The target was rhodocoxin from Betaproteobacteria.

Target sequence: MPTIHYILKDGTTREVDAKIGASVMETAIRGNVRGIDAECGGCCSCATCHVYVDDAFADLLPPPDDMESALLDAVAAERRPHSRLSCQLSVTAAFDGLRVRIPETQA

Starting antibody Fv: VH: EVHLVESGGALVKPGGSLKLSCAASGFTFSRFMMSWVRQTPDKRLEWVATIFPHGSLTYYPDSVKGQFTISRDNAKNTLYLQMSSLKSEDTAMYYCSIRGGYQADYWGQGTSVTVSS VL: DVLMTQTPLSLPVSLGDQASISCKSSQSLLSSNGNTYLEWYLQKPGQSPKLLVYKASNLYSGVPDRFSGSGSGTDFTLKISRVEAEDLGTYYCFQSLKFPLAFGGGTKLEIK

Predicted starting complex, target first:
């Protein structure tokens, strides 16, 4: 099972084993990772699951599609080049060791 | 608990206008893409409009483009659908909705619009 | 525009039967991000539609595991392994990849 690393706003890291096909958001919720709101459903319907993808993994992930990119303009924290909506990152085996940073706020 | 409550449905004559409202609560409305979906009497579902969180980006199918205008007031947590030049084929139950996945799937109860001479 | 075609239009069953509903799209629903944006909804009489499946194969919270969604690209299937009375109603597929968004025409699951 791939392991996802969540860097919390206090600097601590939480590691959660992910199921293939689950999103990074779903994995965080299952692992009780704070700072990702549970409002987003994963069909690109909201801007409340914002994360920053670590530079080492950013080029390995598919880029956001047009709908995700438009929603990223509505995130509460600063949008950055490696901002993603974690509900749109569906876990594959290549995600093993993926590091994402939780923004200061989702509201 | 999330609630979506539509209002403003009425019987109108062809060519008339109507503005629907959807009052939202229980979630961070200003961060959500919101949609209107209608169900015609034959039970077919038709998506009719989507608005993005900031309100400046909107989408419509060709069947209602130029006829319907979706808008939102994030301060009042309210979604709107302005309908004009109504035709008999616009007769339907109108739902506001958040289409989601993992933990978010919300539809209102709908508001009925009848266009009849 | 993406055209969504559901079959059958009506599916009569006995309780306990397996049921299978097909949905086909005129274009692939696979995004460049690897996700497939196909949803299944159930509408019971007098109610709003309720989500059953998102991203083609993920069950929405609280949906019993007798439901399963499968398929990729343009061909999708919703299966019910053992139909119960609470499963009766009209099923719709829906694509949320590209505007204009589109529902299938519906499949009514009803008792023989």
């Amino acid at each position: 099972m791939p392991t996802i690393h969540y860097i919390l706003k206090d600097g601590t890291t939480r590691e959660v084993d992910a199921k293939i096909g689950a999103s990074v958001m779903e994995t965080a919720i299952r692992g009780n990772v704070r700072g990702i709101d549970a409002e987003c459903g994963g069909c690109c319907s909201c801007a409340t699951c914002h994360v920053y993808v670590d530079d080492a993994f950013a080029d390995l992930l598919p880029p956001p599609d047009d709908m995700e990119s438009a929603l990223l303009d509505a995130v509460a924290a600063e949008r950055r080049p490696h901002s993603r909506l974690s509900c749109q990152l569906s876990v594959t085996a290549a995600f093993d060791g993926l590091r994402v940073r939780i923004p200061e706020t989702q509201a | 608990e999330v609630h979506l409550v539509e209002s403003g449905g009425a019987l109108v004559k062809p060519g008339g206008s109507l503005k629907l409202s959807c009052a939202a609560s229980g979630f961070t409305f200003s961060r959500f893409m919101m949609s209107w979906v209608r169900q015609t009497p034959d039970k077919r579902l038709e998506w009719v409009a989507t608005i993005f969180p900031h309100g400046s980006l909107t989408y419509y199918p060709d069947s209602v483009k130029g006829q319907f205008t979706i808008s939102r007031d994030n301060a009042k947590n309210t979604l709107y659908l302005q309908m004009s030049s109504l035709k008999s084929e616009d007769t339907a139950m109108y739902y506001c909705s958040i289409r989601g996945g993992y933990q978010a799937d919300y539809w209102g109860q709908g508001t009925s619009v009848t266009v009849s001479s | 525009d993406v055209l969504m075609t559901q079959t059958p239009l009506s599916l009569p069953v006995s309780l306990g039967d397996q049921a299978s509903i097909s949905c086909k799209s005129s274009q692939s629903l696979l995004s460049s991000n690897g996700n497939t944006y196909l949803e299944w909804y159930l509408q019971k009489p007098g109610q709003s539609p309720k989500l059953l499946v998102y991203k083609a194969s993920n069950l929405y919270s609280g949906v019993p595991d007798r439901f399963s969604g499968s398929g990729s690209g343009t061909d999708f299937t919703l299966k019910i392994s053992r139909v119960e009375a609470e499963d009766l109603g009209t099923y719709y597929c829906f694509q949320s990849l590209k505007f204009p968004l589109a529902f299938g025409g519906g499949t009514k699951l009803e008792i023989k």

All structures and binding effects described here were computed, and none was measured.

The first variant changed R to L at position H:31, in CDR-H1 (H: and L: mark the antibody's heavy and light chains, each numbered sequentially; target residues have no prefix). The arginine had rested against T48 and A76 and hydrogen-bonded to the backbones of A47 and A74. Per the model, the substitution probably left recognition of the target intact. Leucine kept the main-chain bond to A47 and lay against T48 and A107, suggesting that this pose did not need the charge. The starting design remained the template, the best design so far and the basis for the next variant.

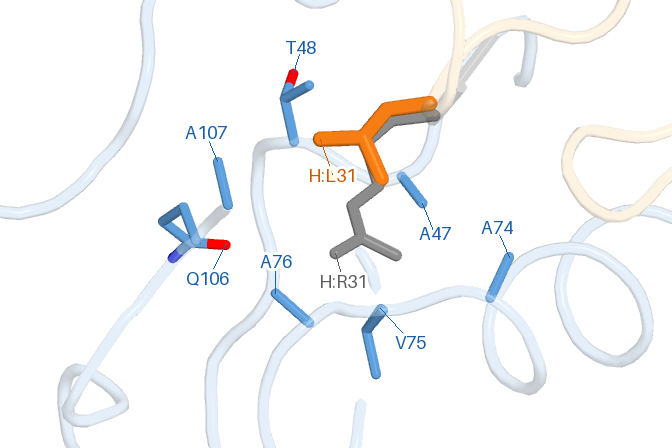
R to L at H:31 near A47, T48, A74, A76 and A107, with the old side chain gray, the new one orange and target residues blue. Throughout, dashed lines are the polar contacts of just the one model drawn; a bond that most other predictions lack is treated as absent in the text.

The next variant combined N to L at position L:33, in CDR-L1, with F to L at position L:99, in CDR-L3. The asparagine had grazed a largely polar patch including D65, E68, R84 and Q88, while the phenylalanine had leaned on M67. Binding-wise, the variant was predicted to be severely impaired. No reliable pose emerged, so the cause remained open, though a greasy group beside charges and reduced cover for M67 were both plausible.

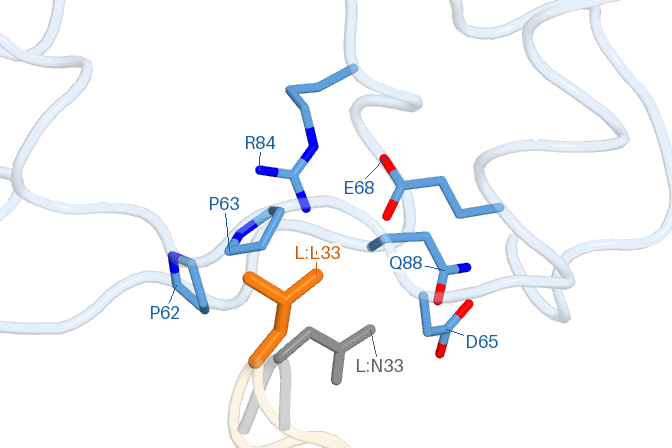
N to L at L:33, with target residues P62, P63, D65, E68, R84 and Q88.

F to M at position H:32, in CDR-H1, came with F to R at position H:52, in CDR-H2. The first ring had contacted E39 and C46, the second M67, A70 and L71. For binding to the target, the pair was computed to be highly detrimental. The complex could not be placed with confidence. A charge facing that nonpolar helical surface may have been costly, but neither substitution was tested alone.

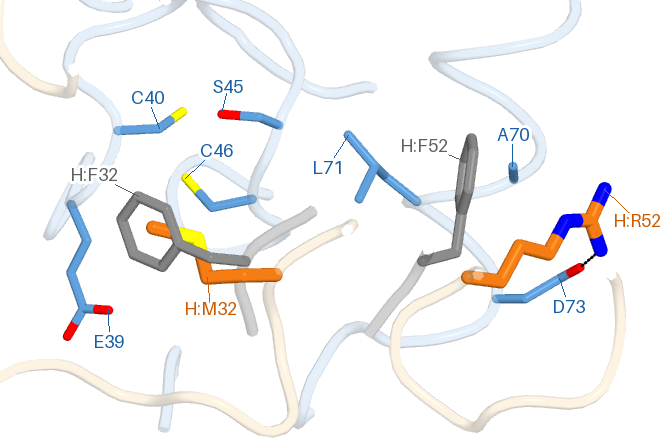
F to M at H:32 and F to R at H:52, with target residues E39, C46, A70 and L71.

Another variant paired F to W at position H:52 with Q to Y at position H:103, in CDR-H3. The phenylalanine had covered M67, A70 and L71, and the glutamine had only skimmed I29, A38, C40 and G41. What the pair did, in the prediction, was sharply reduce binding. There was no dependable structure to inspect, although two enlarged side chains could have crowded the interface.

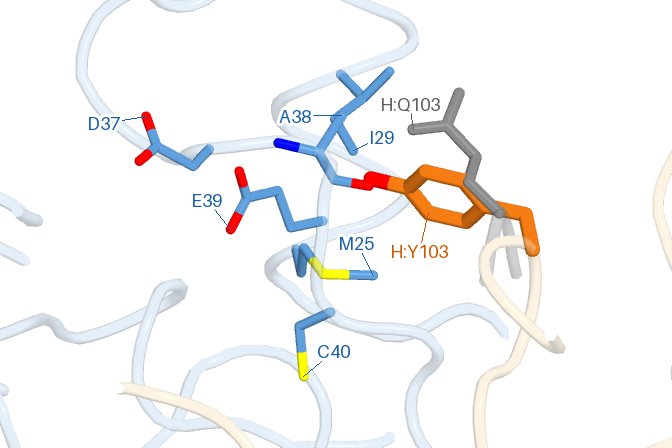
Q to Y at H:103, laid onto the template's pose, near target residues I29, A38, E39 and C40.

F to I at position H:52 was then tried alone, replacing the same ring over M67, A70 and L71. Per the model, it probably enhanced recognition of the target, and this variant became the template. The pose shifted, with isoleucine settling against A70, D73 and A74 and H:M33 reaching L71. H:R31 exchanged its A47 and A76 contacts for salt bridges to D37 and E39, while H:T28 lost its backbone bond to E39. The smaller, branched residue seemed to let the antibody seat differently, so the gain may have come partly through its neighbours.

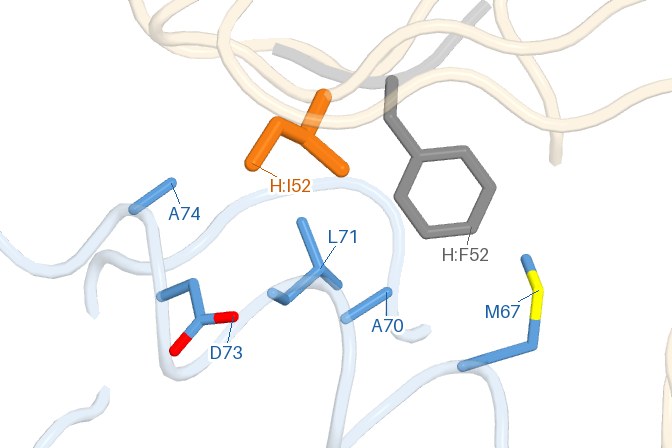
F to I at H:52, with target residues M67, A70, L71, D73 and A74.

On this template, R to Y at position H:31 was joined by L to E at position L:97, in CDR-L3. The arginine had formed salt bridges with D37 and E39 and touched T48, and the leucine had sat against D65. Binding-wise, the variant was modelled as greatly impaired. It gave no trustworthy pose. Electrostatics offered a likely explanation, since the pair removed a positive charge from one acidic patch and put a negative charge beside another.

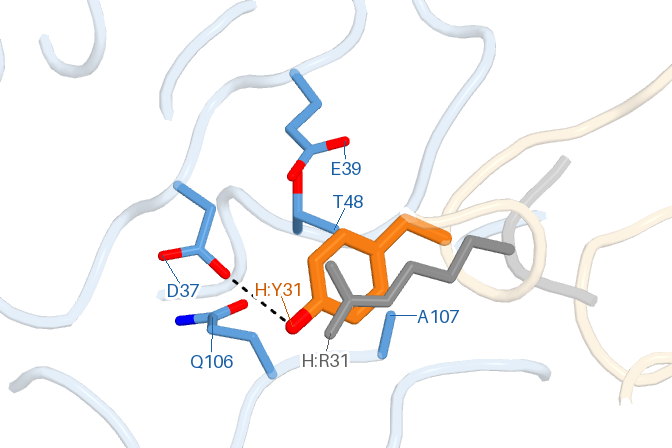
R to Y at H:31, with target residues D37, E39, T48 and A107.

Two CDR-H2 substitutions followed, I to Y at position H:52 and Y to D at position H:59. The isoleucine had contacted A70, D73 and A74, and the tyrosine A70. For predicted binding, the combination was strongly detrimental. H:Y52 lay on A70 and L71, H:D59 found no stable partner, and H:L57 left D73. H:R31 gave up its salt bridges and returned to A47 and A76. A ring at H:52 appeared to restore the earlier arrangement, though the lost packing at H:59 could also have mattered.

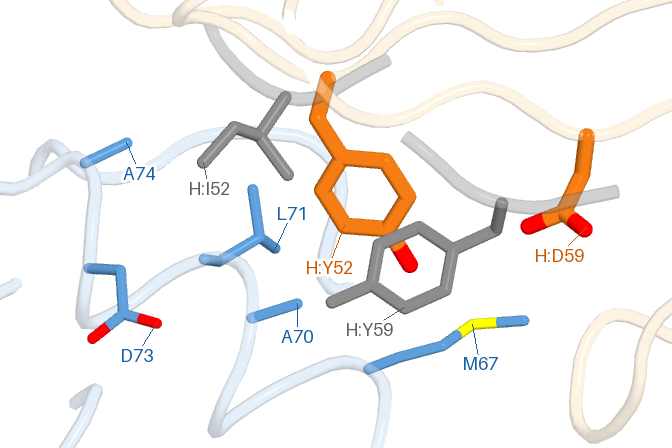
I to Y at H:52 and Y to D at H:59, with target residues A70, L71, D73 and A74.

M to A at position H:33 shortened a CDR-H1 residue that had packed against S45, M67 and L71 and shared a main-chain hydrogen bond with S45. What this did, basically, was reduce computed binding. Alanine kept the hydrogen bond but none of the packing, and L:N33 lost a backbone bond to S90. The long, flexible methionine probably earned its place by reaching across to the target's hydrophobic helix face.

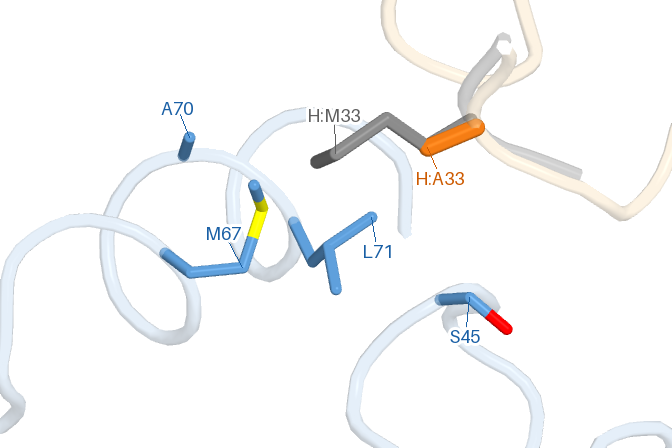
M to A at H:33, with target residues S45, M67, A70 and L71.

T to V at position H:28, in CDR-H1, was tested with S to Y at position L:96, in CDR-L3. The threonine had hydrogen-bonded to E39, and the serine had only brushed M67. Per the model, the pair probably enhanced recognition, and both substitutions entered the template. H:V28 made only marginal contact with E39, as did L:Y96 with M67, and the backbone bond from L:N33 to S90 disappeared. These contacts did not explain the gain, and neither substitution could be credited separately.

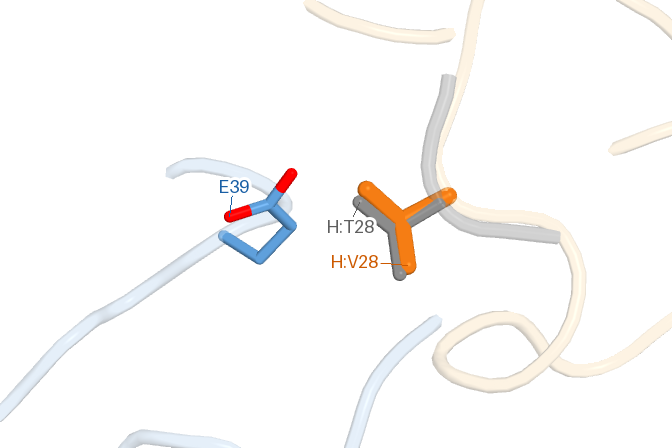
T to V at H:28, beside target residue E39.

Next came P to Q at position H:53, in CDR-H2, with S to D at position L:32, in CDR-L1. The proline had nestled against L71 and A74, while the serine had scarcely reached P62 and P63. Binding-wise, the variant was heavily impaired in the prediction. Glutamine retained only A74, aspartate rested on P62, and H:Y102 lost its hydrogen bond to the G41 backbone. A flexible polar residue may have suited the helix less well than proline, and the added acid may have been unwelcome on an already acidic target surface.

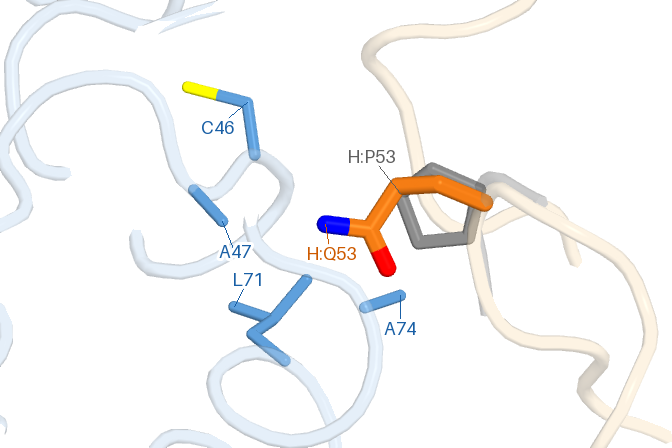
P to Q at H:53, with target residues C46, A47, L71 and A74.

F to N at position H:32 was combined with N to Y at position L:35, in CDR-L1. The phenylalanine had lain across E39, C40 and S45, and the asparagine had lightly touched Q88 and S90. For binding to the target, the pair was expected to be detrimental. H:N32 kept only glancing contacts, although L:Y35 packed against Q88 and S90 and H:V28 closed on E39. The new packing apparently did not make up for the missing ring.

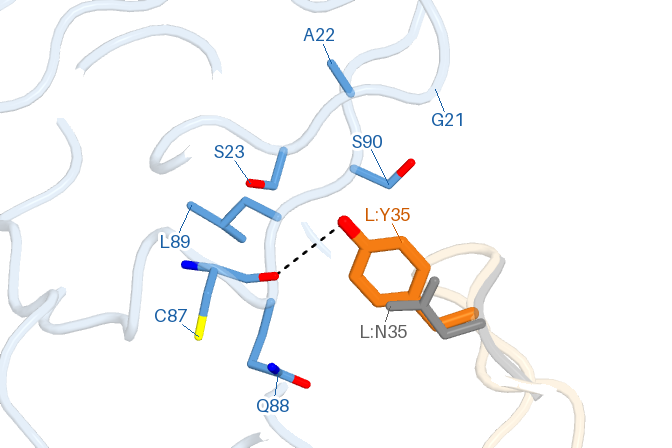
N to Y at L:35, with target residues C87, Q88, L89 and S90.

F to V at position H:32 changed only the ring that covered E39, C40 and S45. What it did, according to the calculation, was reduce binding. Valine hardly reached S45, and H:V28 again moved against E39. Because this substitution stood alone, it suggested that hydrophobicity was not enough here and that the target loop favored the reach and broad face of phenylalanine.

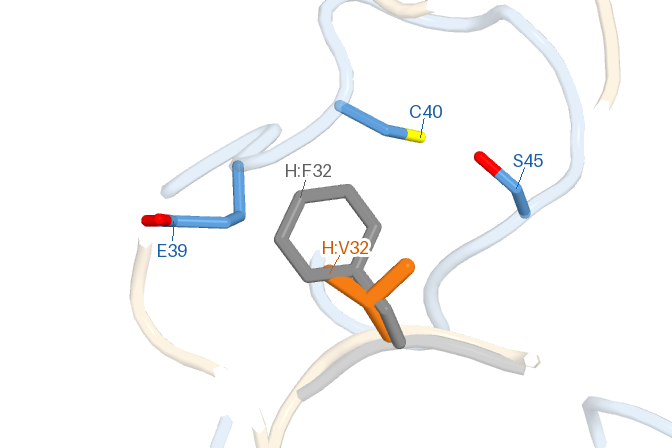
F to V at H:32, with target residues E39, C40 and S45.

M to D at position H:33 accompanied Y to S at position H:59. The methionine had spanned S45, M67 and L71, and the tyrosine had covered A70. Per the model, the pair probably impaired recognition severely. No credible pose was obtained. Both substitutions took packing surface away from the same helix, and the aspartate may also have brought an unpaired charge into nonpolar surroundings.

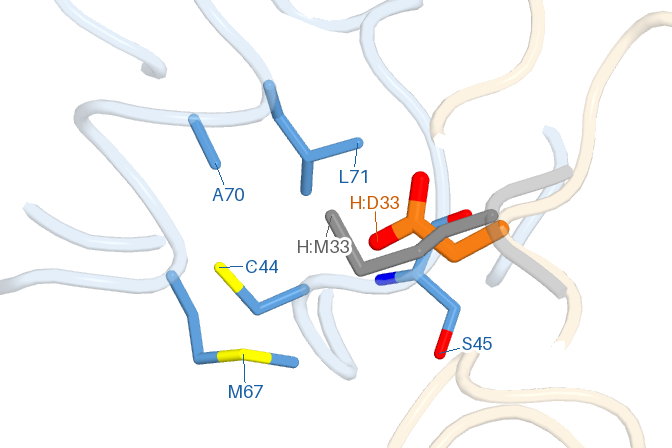
M to D at H:33, laid onto the template's pose, near target residues S45, M67 and L71.

M to I at position H:33 put a branched side chain in place of the one touching S45, M67 and L71. Binding-wise, the variant was predicted to be impaired. Isoleucine preserved the main-chain bond and the packing with S45 and L71, but missed M67. Together with the alanine result, this pointed to methionine's length as the useful property.

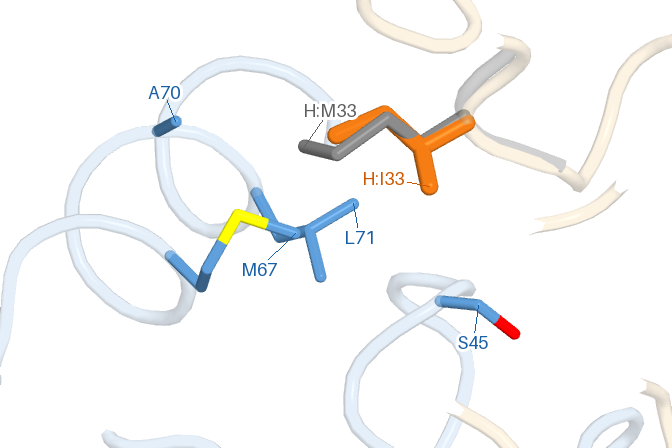
M to I at H:33, with target residues S45, M67, A70 and L71.

F to L at position H:32 was paired with K to Y at position L:98, in CDR-L3. The ring had rested on E39, C40 and S45, whereas the lysine had only skirted D66. For modelled binding, the combination was very detrimental. Leucine touched the loop faintly, and tyrosine remained marginal at D66. H:V28 gained packing with E39, but H:Y102 lost its bond to G41 and L:L101 left M67. Loss of the ring again seemed a likely contributor, with the share of L:Y98 unresolved.

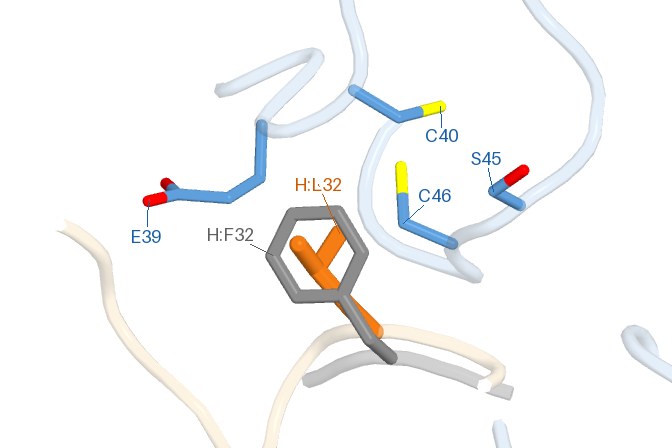
F to L at H:32, with target residues E39, C40, S45 and C46.

Y to F at position H:59 went with F to I at position L:99. The tyrosine had contacted A70, and the phenylalanine had packed against D66 and M67 while its backbone bonded to D66. What the pair did was greatly reduce predicted binding. Both new residues kept those contacts, but H:F32 came away from S45 and L:L101 from M67. Altered shape may have loosened packing elsewhere, although the contacts did not readily explain so large a drop.

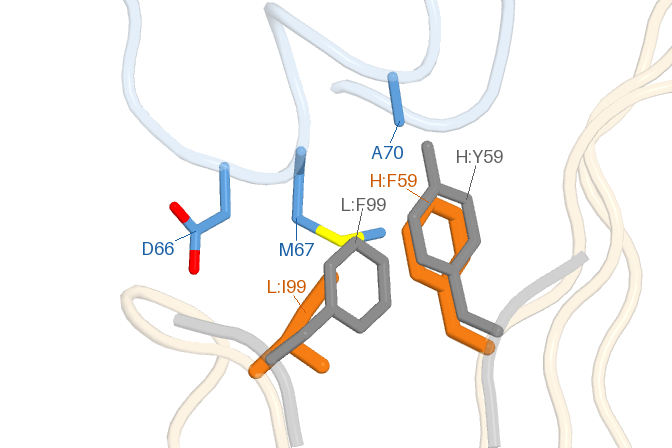
F to I at L:99 and Y to F at H:59, with target residues D66, M67 and A70.

V to H at position H:28 was combined with Y to K at position H:102, in CDR-H3. The valine had just grazed E39, and the tyrosine had lain on G41 and hydrogen-bonded to its backbone. Per the model, the pair probably enhanced recognition of the target, and both substitutions were kept. Histidine hydrogen-bonded to E39, and both new side chains packed against it. A polar partner and a nearby positive charge plausibly suited this glutamate, though lysine formed no salt bridge and the two effects were not separated.

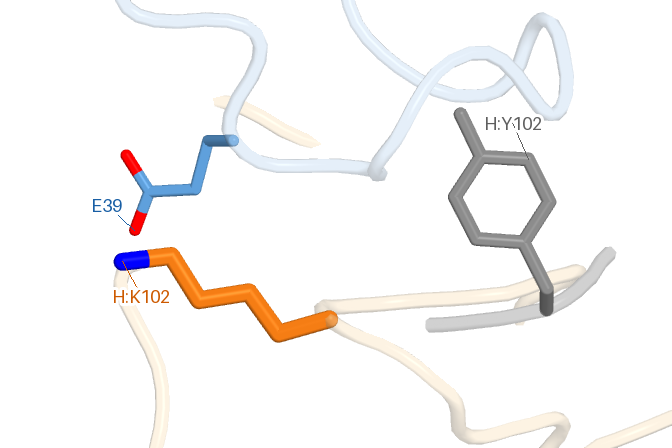
Y to K at H:102 beside target residue E39, with the previous binder laid onto the new pose.

That variant was the best overall, with a confidently modelled interface and far better predicted binding than the start. It carried T to H at position H:28 (by way of V), F to I at position H:52, Y to K at position H:102 and S to Y at position L:96.

Final design: VH: EVHLVESGGALVKPGGSLKLSCAASGFHFSRFMMSWVRQTPDKRLEWVATIIPHGSLTYYPDSVKGQFTISRDNAKNTLYLQMSSLKSEDTAMYYCSIRGGKQADYWGQGTSVTVSS VL: DVLMTQTPLSLPVSLGDQASISCKSSQSLLSSNGNTYLEWYLQKPGQSPKLLVYKASNLYSGVPDRFSGSGSGTDFTLKISRVEAEDLGTYYCFQYLKFPLAFGGGTKLEIK

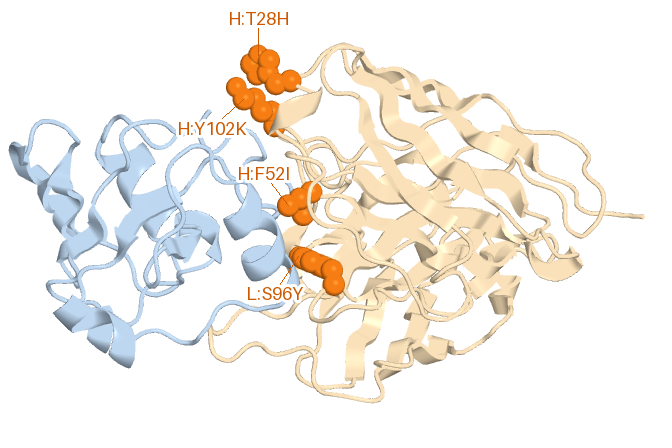
The whole final complex, with the target pale blue, the binder pale orange and side chains that differ from the start as orange spheres.

At the target loop around E39 and S45, the predictions favored polar or basic partners for the glutamate: a hydrogen bond from H:H28, a salt bridge from H:R31 and H:K102 alongside. Next to these, they favored phenylalanine at H:32 to cover the loop, and methionine at H:33 to hold the S45 backbone while reaching M67 and L71. Along the helix from A70 to A74, they preferred compact isoleucine at H:52, supported by H:P53, H:H54, H:L57 and H:Y59. The preferences at H:32, H:33 and H:52 were the best grounded, because single substitutions tested them.

The light chain completed the modelled interface, with L:F99 and L:L101 against M67, L:L97 against D65, and polar CDR-L1 residues hydrogen-bonding to D65, Q88 and S90. The predictions argued against trimming H:F32 or H:M33, even to other hydrophobic residues. On the weaker evidence of paired substitutions, they also disfavored bulky or charged residues at H:52, replacement of H:P53, H:Y59 or L:F99, and new acidic side chains facing either the hydrophobic helix or the region around D65.